# Minibinder mutants against an Alkalispirochaeta phosphohistidine phosphatase

The target is phosphohistidine phosphatase from Alkalispirochaeta.

Target sequence: MTLLRHAEAHGGGLTRADRDRPLSEAGIGDARYLGAVLRALAPPPQAVYTSNALRTRETVTHLLDGWPGLVLEPEIDPDLYLAEAATIWDVAYSALLQWDHVWICAHNPGVTESVEHLCGNRIEQFPPAGVVRILFEDLLPSGTNGSLLFYHAPERALFRGPASAGGVA

Starting binder sequence: SKAERDAAKVAEYKKEIKSYLAQILEMLRNSDAPAVKEQEKPYNNVKKTWEEYKDDDDVDRMRFLHQAASKLYERVQKAVEASQ

Structure prediction before any mutation:
């Protein structure tokens, strides 16, 4: 399972709903960078899930744009919008019953809490465009038997201040 | 009681899982469309897990199997409709 936090998005405005906040220019660059990293370090996804937020959908779009020959339509799951760790696992477990290589792009704090729940690893809050890969040798309904294979984030996201989480790699 | 409520939920999930898997298999057999054939692997995975655990009484396991079967059904149905 590959779990991603969406890349950097523009802030909400008086005329824009939170769900409609697009990626920033820097966020688009980070998503493309993450695509190149994952292509080097991971097998291609068989299924990709996003929330219905524009920022998660755009993160996946730009990420996959850098993956030549990959034909895949991400599934939009509204339940992933600002989802808690338990809901993220509900989607992930259901998907892992079908596929071996599943990606989920979602939001904090849920993505951060998911790593602690699934792997037992304490991490700081996921930075924008942060990614973890988690291996399940046995697929249990609880999901607490995950092994953290790697954690990665764009270097610029790691140095943006107190809200930027350090990684476990 | 909680045990009676869980047993009722498990029975309902199993009934619906069986129904979804039967309908998915029918659609797979009746289409040669590439988008439909791509769903054979996830069907075989869900079917294998169902056969392994169909006598299990764990409500969470049945809920997750039901969720997977339901999502697969919707995806196969969409692929069939797109190919017509």
């Amino acid at each position: 399972m590959t779990l991603l936090r969406h890349a950097e998005a523009h802030g909400g405005g008086l005329t824009r709903a939170d769900r409609d906040r697009p990626l920033s220019e820097a966020g688009i660059g980070d998503a493309r960078y993450l695509g190149a990293v994952l292509r080097a370090l991971a097998p291609p996804p068989q299924a990709v899930y996003t929330s219905n937020a524009l920022r998660t959908r755009e993160t996946v779009t730009h990420l996959l744009d850098g993956w030549p020959g990959l034909v895949l339509e991400p599934e939009i799951d509204p339940d992933l919008y600002l989802a808690e760790a338990a809901t993220i696992w509900d989607v992930a477990y259901s998907a892992l019953l079908q596929w071996d290589h599943v990606w989920i792009c979602a939001h904090n704090p849920g993505v951060t809490e998911s790593v602690e729940h699934l792997c037992g690893n304490r991490i700081e809050q996921f930075p924008p465009a942060g990614v973890v890969r988690i291996l399940f040798e046995d697929l249990l309904p609880s999901g607490t038997n995950g092994s953290l294979l790697f954690y990665h984030a764009p270097e610029r996201a790691l140095f943006r201040g107190p809200a930027s989480a350090g990684g476990v790699a | 009681s909680k045990a009676e409520r869980d047993a009722a939920k498990v029975a309902e999930y199993k009934k619906e899982i069986k129904s979804y898997l039967a309908q998915i298999l029918e659609m797979l057999r009746n289409s040669d469309a590439p988008a439909v054939k791509e769903q054979e692997k996830p069907y075989n995975n869900v079917k294998k897990t169902w056969e392994e655990y169909k006598d299990d009484d764990d409500v969470d396991r049945m809920r997750f199997l039901h969720q997977a079967a339901s999502k697969l059904y919707e995806r196969v149905q969409k692929a069939v409709e797109a190919s017509q």

All structures and outcomes are computed rather than measured, so every statement about binding is a prediction from a modelled interface.

## 1. Asn45Asp and Arg61Lys

The binder mutant with Asn45Asp and Arg61Lys comes out far behind the starting design in the prediction, so the start remains the incumbent, or best design so far. Binder Asn45 rests against target Gln98 and hydrogen-bonds to its backbone, while binder Arg61 lies against target Pro141. The mutant cannot be placed reliably on the target. Aspartate lacks the amide's hydrogen-bond donor, which may matter, but neither mutation is tested alone.

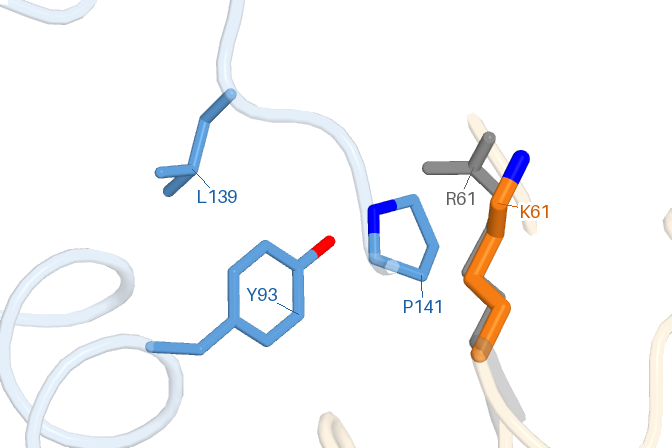
Arg61Lys overlaid on the earlier design's pose, with the old side chain gray, the new one orange, and target Tyr93, Leu139 and Pro141 blue. These views use one predicted model apiece and draw its polar contacts as dashes; the description keeps to bonds found in a majority of the models.

## 2. Gln39Tyr and Arg63Lys

Pairing Gln39Tyr with Arg63Lys puts the mutant far behind in the prediction. In the incumbent, Gln39 only grazes target Trp99, whereas Arg63 forms a salt bridge with target Asp90. No dependable binding mode emerges. Lysine keeps the charge but may miss arginine's geometry, or the bulky tyrosine may be responsible.

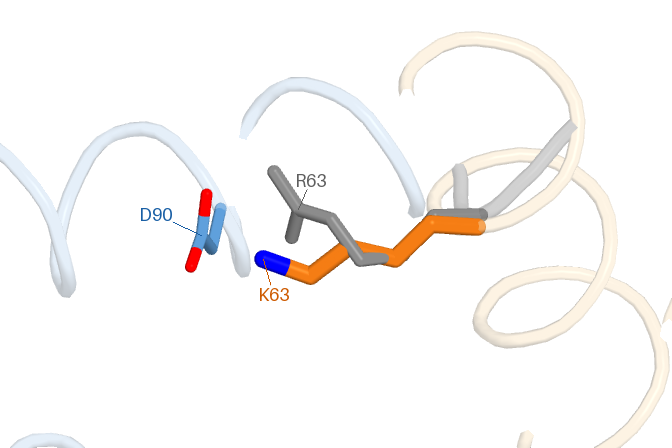
Arg63Lys beside target Asp90.

## 3. Lys41Ala and Val46Thr

With Lys41Ala and Val46Thr, predicted binding falls far behind. Binder Lys41 forms a salt bridge with target Asp100, and binder Val46 sits against target Gln98. Alanine removes the charge and threonine makes a nonpolar contact polar. Either could hurt, though the mutant's placement is too uncertain to show how.

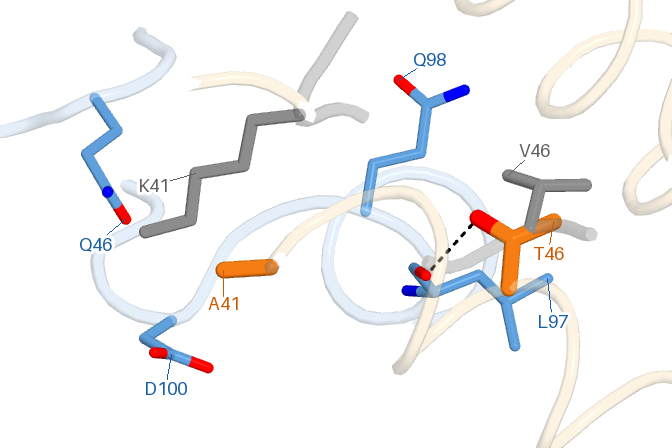
Lys41Ala and Val46Thr with target Gln46, Leu97, Gln98 and Asp100.

## 4. Arg75Val

Arg75Val comes out far behind in the prediction. From binder helix 3, Arg75 hydrogen-bonds to target Gln98 and leans on Trp99. The mutant finds no reliable orientation, plausibly because valine has neither the reach nor a side-chain donor.

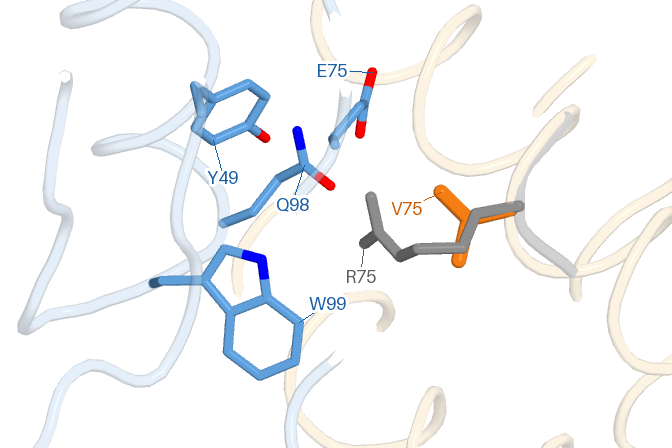
Arg75Val overlaid on the earlier pose, with target Tyr49, Glu75, Gln98 and Trp99.

## 5. Arg75Ala

The prediction also places Arg75Ala far behind. The complex is again poorly defined. Since even a small, helix-friendly residue fares badly, losing arginine's contacts is a likelier explanation than valine's branching.

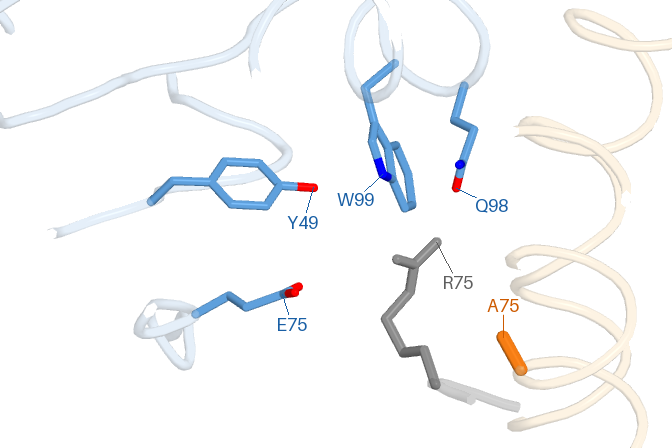
Arg75Ala with target Tyr49, Glu75, Gln98 and Trp99.

## 6. Arg75Glu

Arg75Glu likewise finishes far behind in the prediction, without a trustworthy placement. Glutamate is longer and polar, but it cannot replace arginine as a donor and brings negative charge near target Glu75. Together, the substitutions suggest that this position needs a long, positively charged donor.

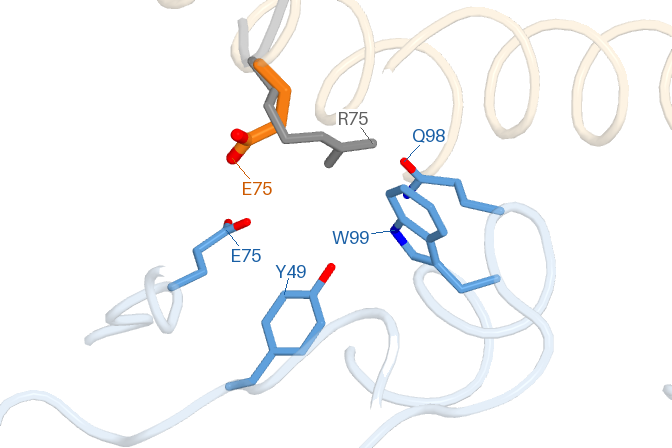
Arg75Glu overlaid on the earlier pose, with target Tyr49, Glu75, Gln98 and Trp99.

## 7. Gln67Asn

Gln67Asn comes out ahead in the prediction and becomes the incumbent. On binder helix 3, Gln67 presses against target Ser94, while the shorter Asn67 only brushes Ser94 and Asp90. A smaller amide may fit more comfortably, but the contacts alone do not explain the gain.

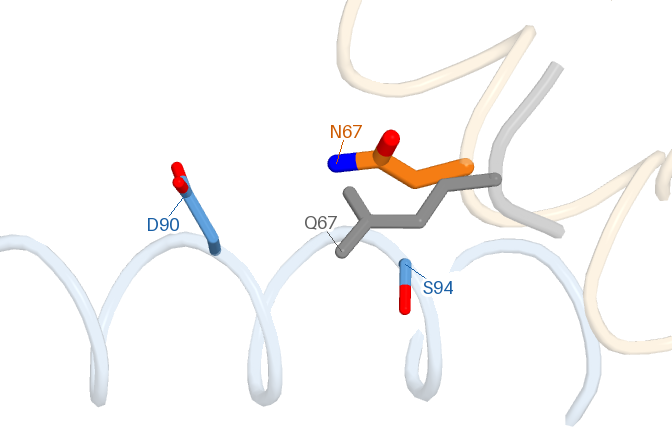
Gln67Asn near target Asp90 and Ser94.

## 8. Phe64Tyr and Leu72Ile

Adding Phe64Tyr and Leu72Ile moves the mutant far ahead in the prediction, and both join Asn67 in the new incumbent. Binder Phe64 lies against target Asp90, Tyr93 and Leu140. Tyr64 keeps Asp90 and Tyr93 and makes a backbone hydrogen bond to target Ser94. Farther along helix 3, Ile72 settles against target Gln98, which Leu72 scarcely reaches.

Elsewhere, binder Val46 gains contact with target Leu97, and binder Lys71 recovers a salt bridge with target Glu75 seen in the starting design. Binder Arg75 loses its packing against target Trp99. The helices may seat better overall, but neither mutation can be credited alone.

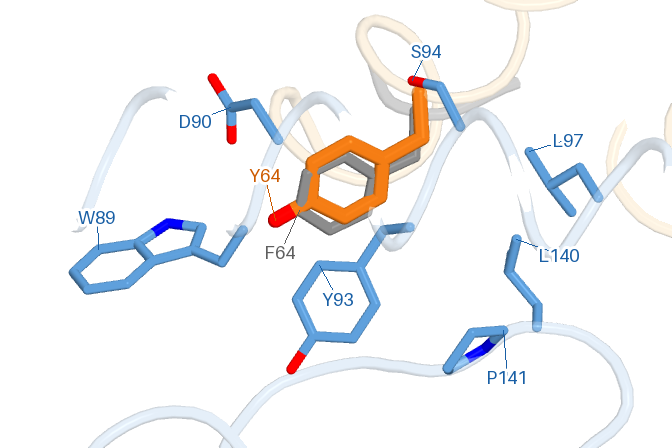
Phe64Tyr among target residues including Asp90, Tyr93, Ser94 and Leu140.

## 9. Val46Thr

Alone, Val46Thr lands far behind the new incumbent in the prediction. Val46, on binder helix 2, fits against target Leu97 and Gln98, but Thr46 hardly meets either. The side chains are similar in size, so the likely cost is a hydroxyl where the target favors a methyl group.

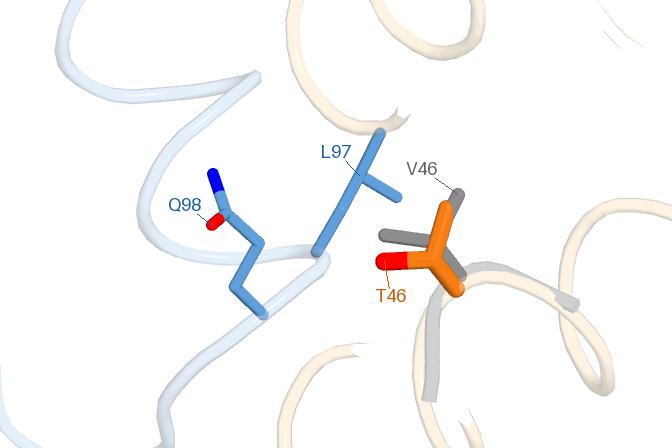
Val46Thr facing target Leu97 and Gln98.

## 10. Leu65Ile and Lys71Met

Leu65Ile with Lys71Met comes out far behind in the prediction. Binder Leu65 sits firmly against target Leu97, which Ile65 only skims. Met71 trades lysine's salt bridges with target Glu75 and Asp77 for packing against Tyr49, Ser94 and Gln98. Binder Arg61 shifts from target Leu140 to Pro141, and binder Tyr64 gains a hydrogen bond to target Asp90. Binder Thr49 and Tyr53 lose target Leu97 and Leu140, respectively. Looser packing and lost charge pairing may both contribute.

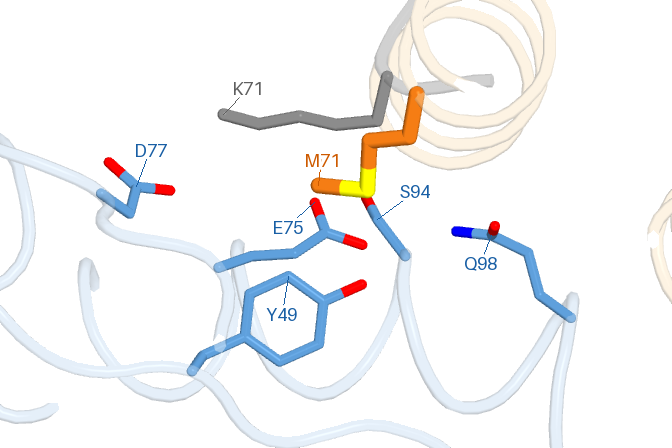
Lys71Met with target Tyr49, Glu75, Asp77, Ser94 and Gln98.

## 11. Glu38Leu and Asn45Gln

The prediction for Glu38Leu plus Asn45Gln falls far behind. Binder Glu38 is only marginally in touch with target Trp99, whereas Asn45 hydrogen-bonds to the target's Gln98 backbone. A longer amide might spoil that geometry, but the mutant has no reliable placement, and Leu38 may share the blame.

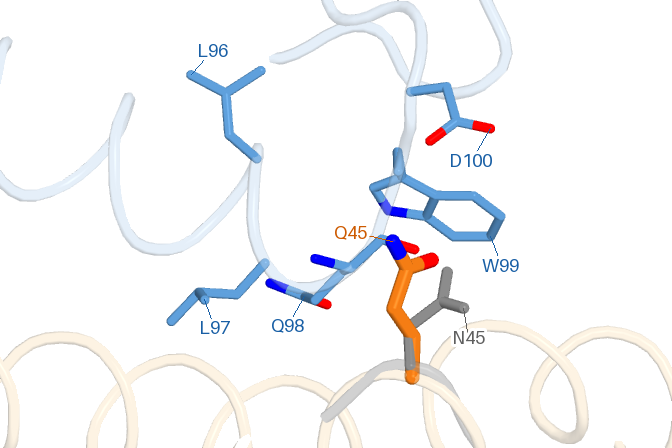
Asn45Gln overlaid on the earlier pose, with target Leu96 through Asp100.

## 12. Lys71Met

By itself, Lys71Met ends far behind in the prediction. Methionine contacts target Ser94 and Gln98 but forfeits the salt bridges with Glu75 and Asp77. Binder Tyr53 and Arg61 also leave target Leu140. Binder Arg61 gains target Pro141 and binder Tyr64 hydrogen-bonds to target Asp90, apparently too little to offset the lost charge.

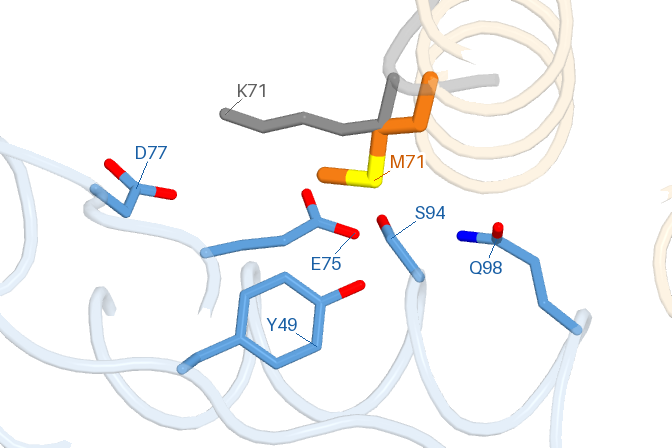
Lys71Met near target Glu75, Asp77, Ser94 and Gln98.

## 13. Lys78Arg

Lys78Arg comes out about level in the prediction and is not retained. Neither side chain at this binder helix 3 position holds a steady target contact, consistent with a tolerated swap that preserves charge.

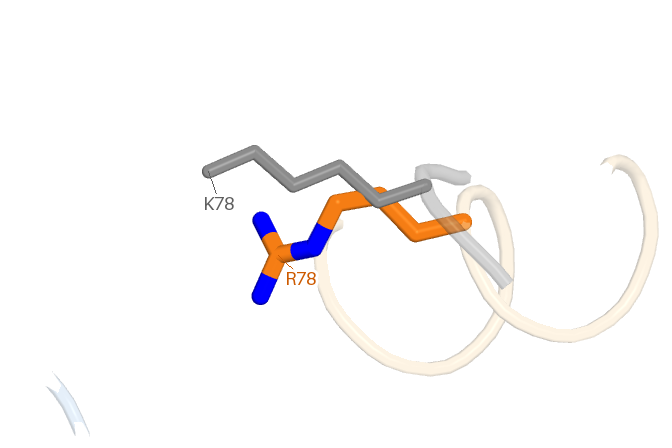
Lys78Arg, with no target residue close enough to draw.

## 14. Glu26Thr

Glu26Thr drops far behind in the prediction. Neither residue at this binder helix 1 position steadily engages the target, so contacts do not explain the result. Threonine's lower helix propensity might disturb the fold.

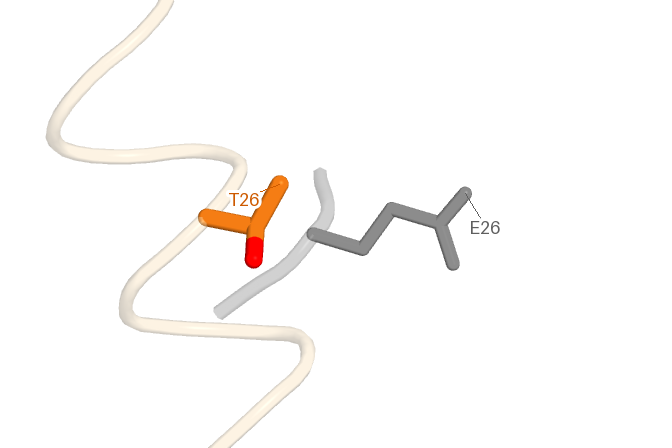
Glu26Thr, with no target residue near enough to show.

## 15. Asn67Gly

The prediction leaves Asn67Gly far behind. Both binder residues touch target Ser94 only lightly. However, binder Arg75 loses a salt bridge with target Glu75, and binder Tyr53, Arg61 and Tyr64 change contacts as in mutant 12. Shortening glutamine to asparagine helps, but removing the side chain may make helix 3 too flexible.

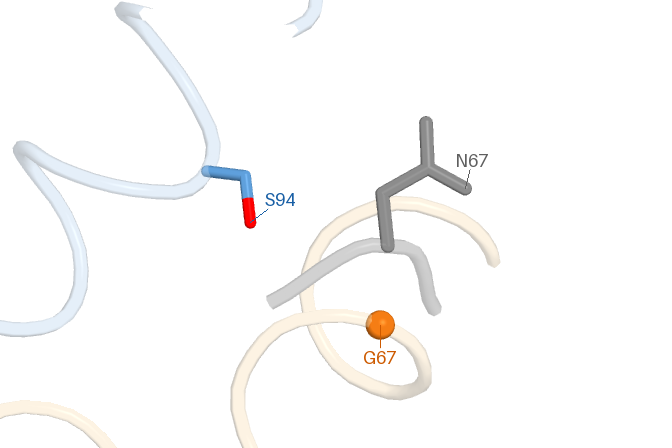
Asn67Gly beside target Ser94.

## 16. Arg61Met and Lys71Met

Combining Arg61Met and Lys71Met gives a mutant that comes out behind in the prediction. Binder Met61 lies against target Tyr93 and Leu97 instead of Leu140, and Met71 again exchanges salt bridges for contact with target Ser94 and Gln98. Binder Thr49, Tyr53 and Tyr64 change as in mutant 10. The deficit is smaller than for Lys71Met alone, suggesting that Met61's nonpolar packing partly compensates.

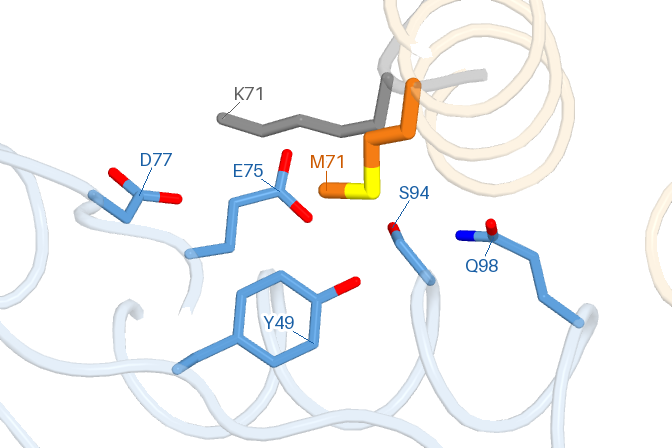
Lys71Met among target Tyr49, Glu75, Asp77, Ser94 and Gln98.

## 17. Lys71Met and Lys78Arg

Together, Lys71Met and Lys78Arg finish far behind in the prediction. The contact changes of mutant 12 recur, and binder Thr49 also loses target Leu97. Binder Arg78 just reaches target Glu75, apparently a poor substitute for Lys71's salt bridges.

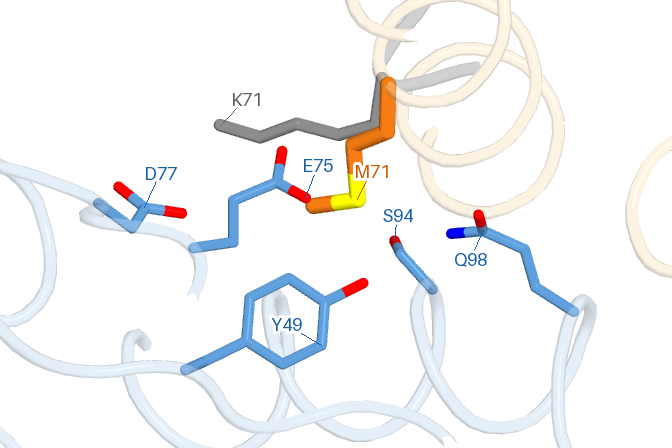
Lys71Met alongside target Glu75, Asp77, Ser94 and Gln98.

## Final design and target preferences

The best design is mutant 8, which carries Phe64Tyr, Gln67Asn and Leu72Ile and comes out far ahead of the start, with a confidently predicted interface.

Final binder sequence: SKAERDAAKVAEYKKEIKSYLAQILEMLRNSDAPAVKEQEKPYNNVKKTWEEYKDDDDVDRMRYLHNAASKIYERVQKAVEASQ

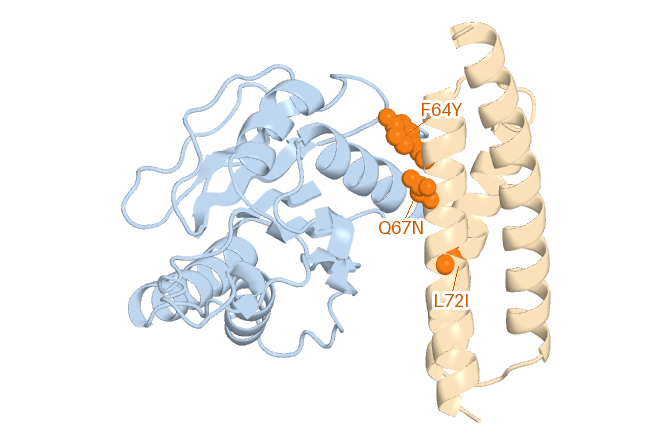
The final complex, with the target pale blue, the binder pale orange and side chains that differ from the start as orange spheres.

The predictions favor a binder whose helices 2 and 3 cover target Leu97 and Gln98 with nonpolar side chains, here Pro42, Val46, Leu65, Ala68 and Ile72. Nearby, the binder's aromatic Tyr64 meets target Tyr93, its Asn45 amide hydrogen-bonds to the target backbone, and its Thr49, Tyr53 and Arg61 contact target Leu140. A short amide fares best among the residues tried at binder position 67.

Around this core, the favored design sets long, positive side chains against the target's acids: binder Lys41 with target Asp100, Arg63 with Asp90, Lys71 with Glu75 and Asp77, and Arg75 with Glu75. Single mutations support Val46, Lys71 and Arg75 most directly. The predictions disfavor removing the positive charge at binder position 71 or 75, placing a hydroxyl at 46, or introducing the weaker helix formers glycine at 67 and threonine at 26.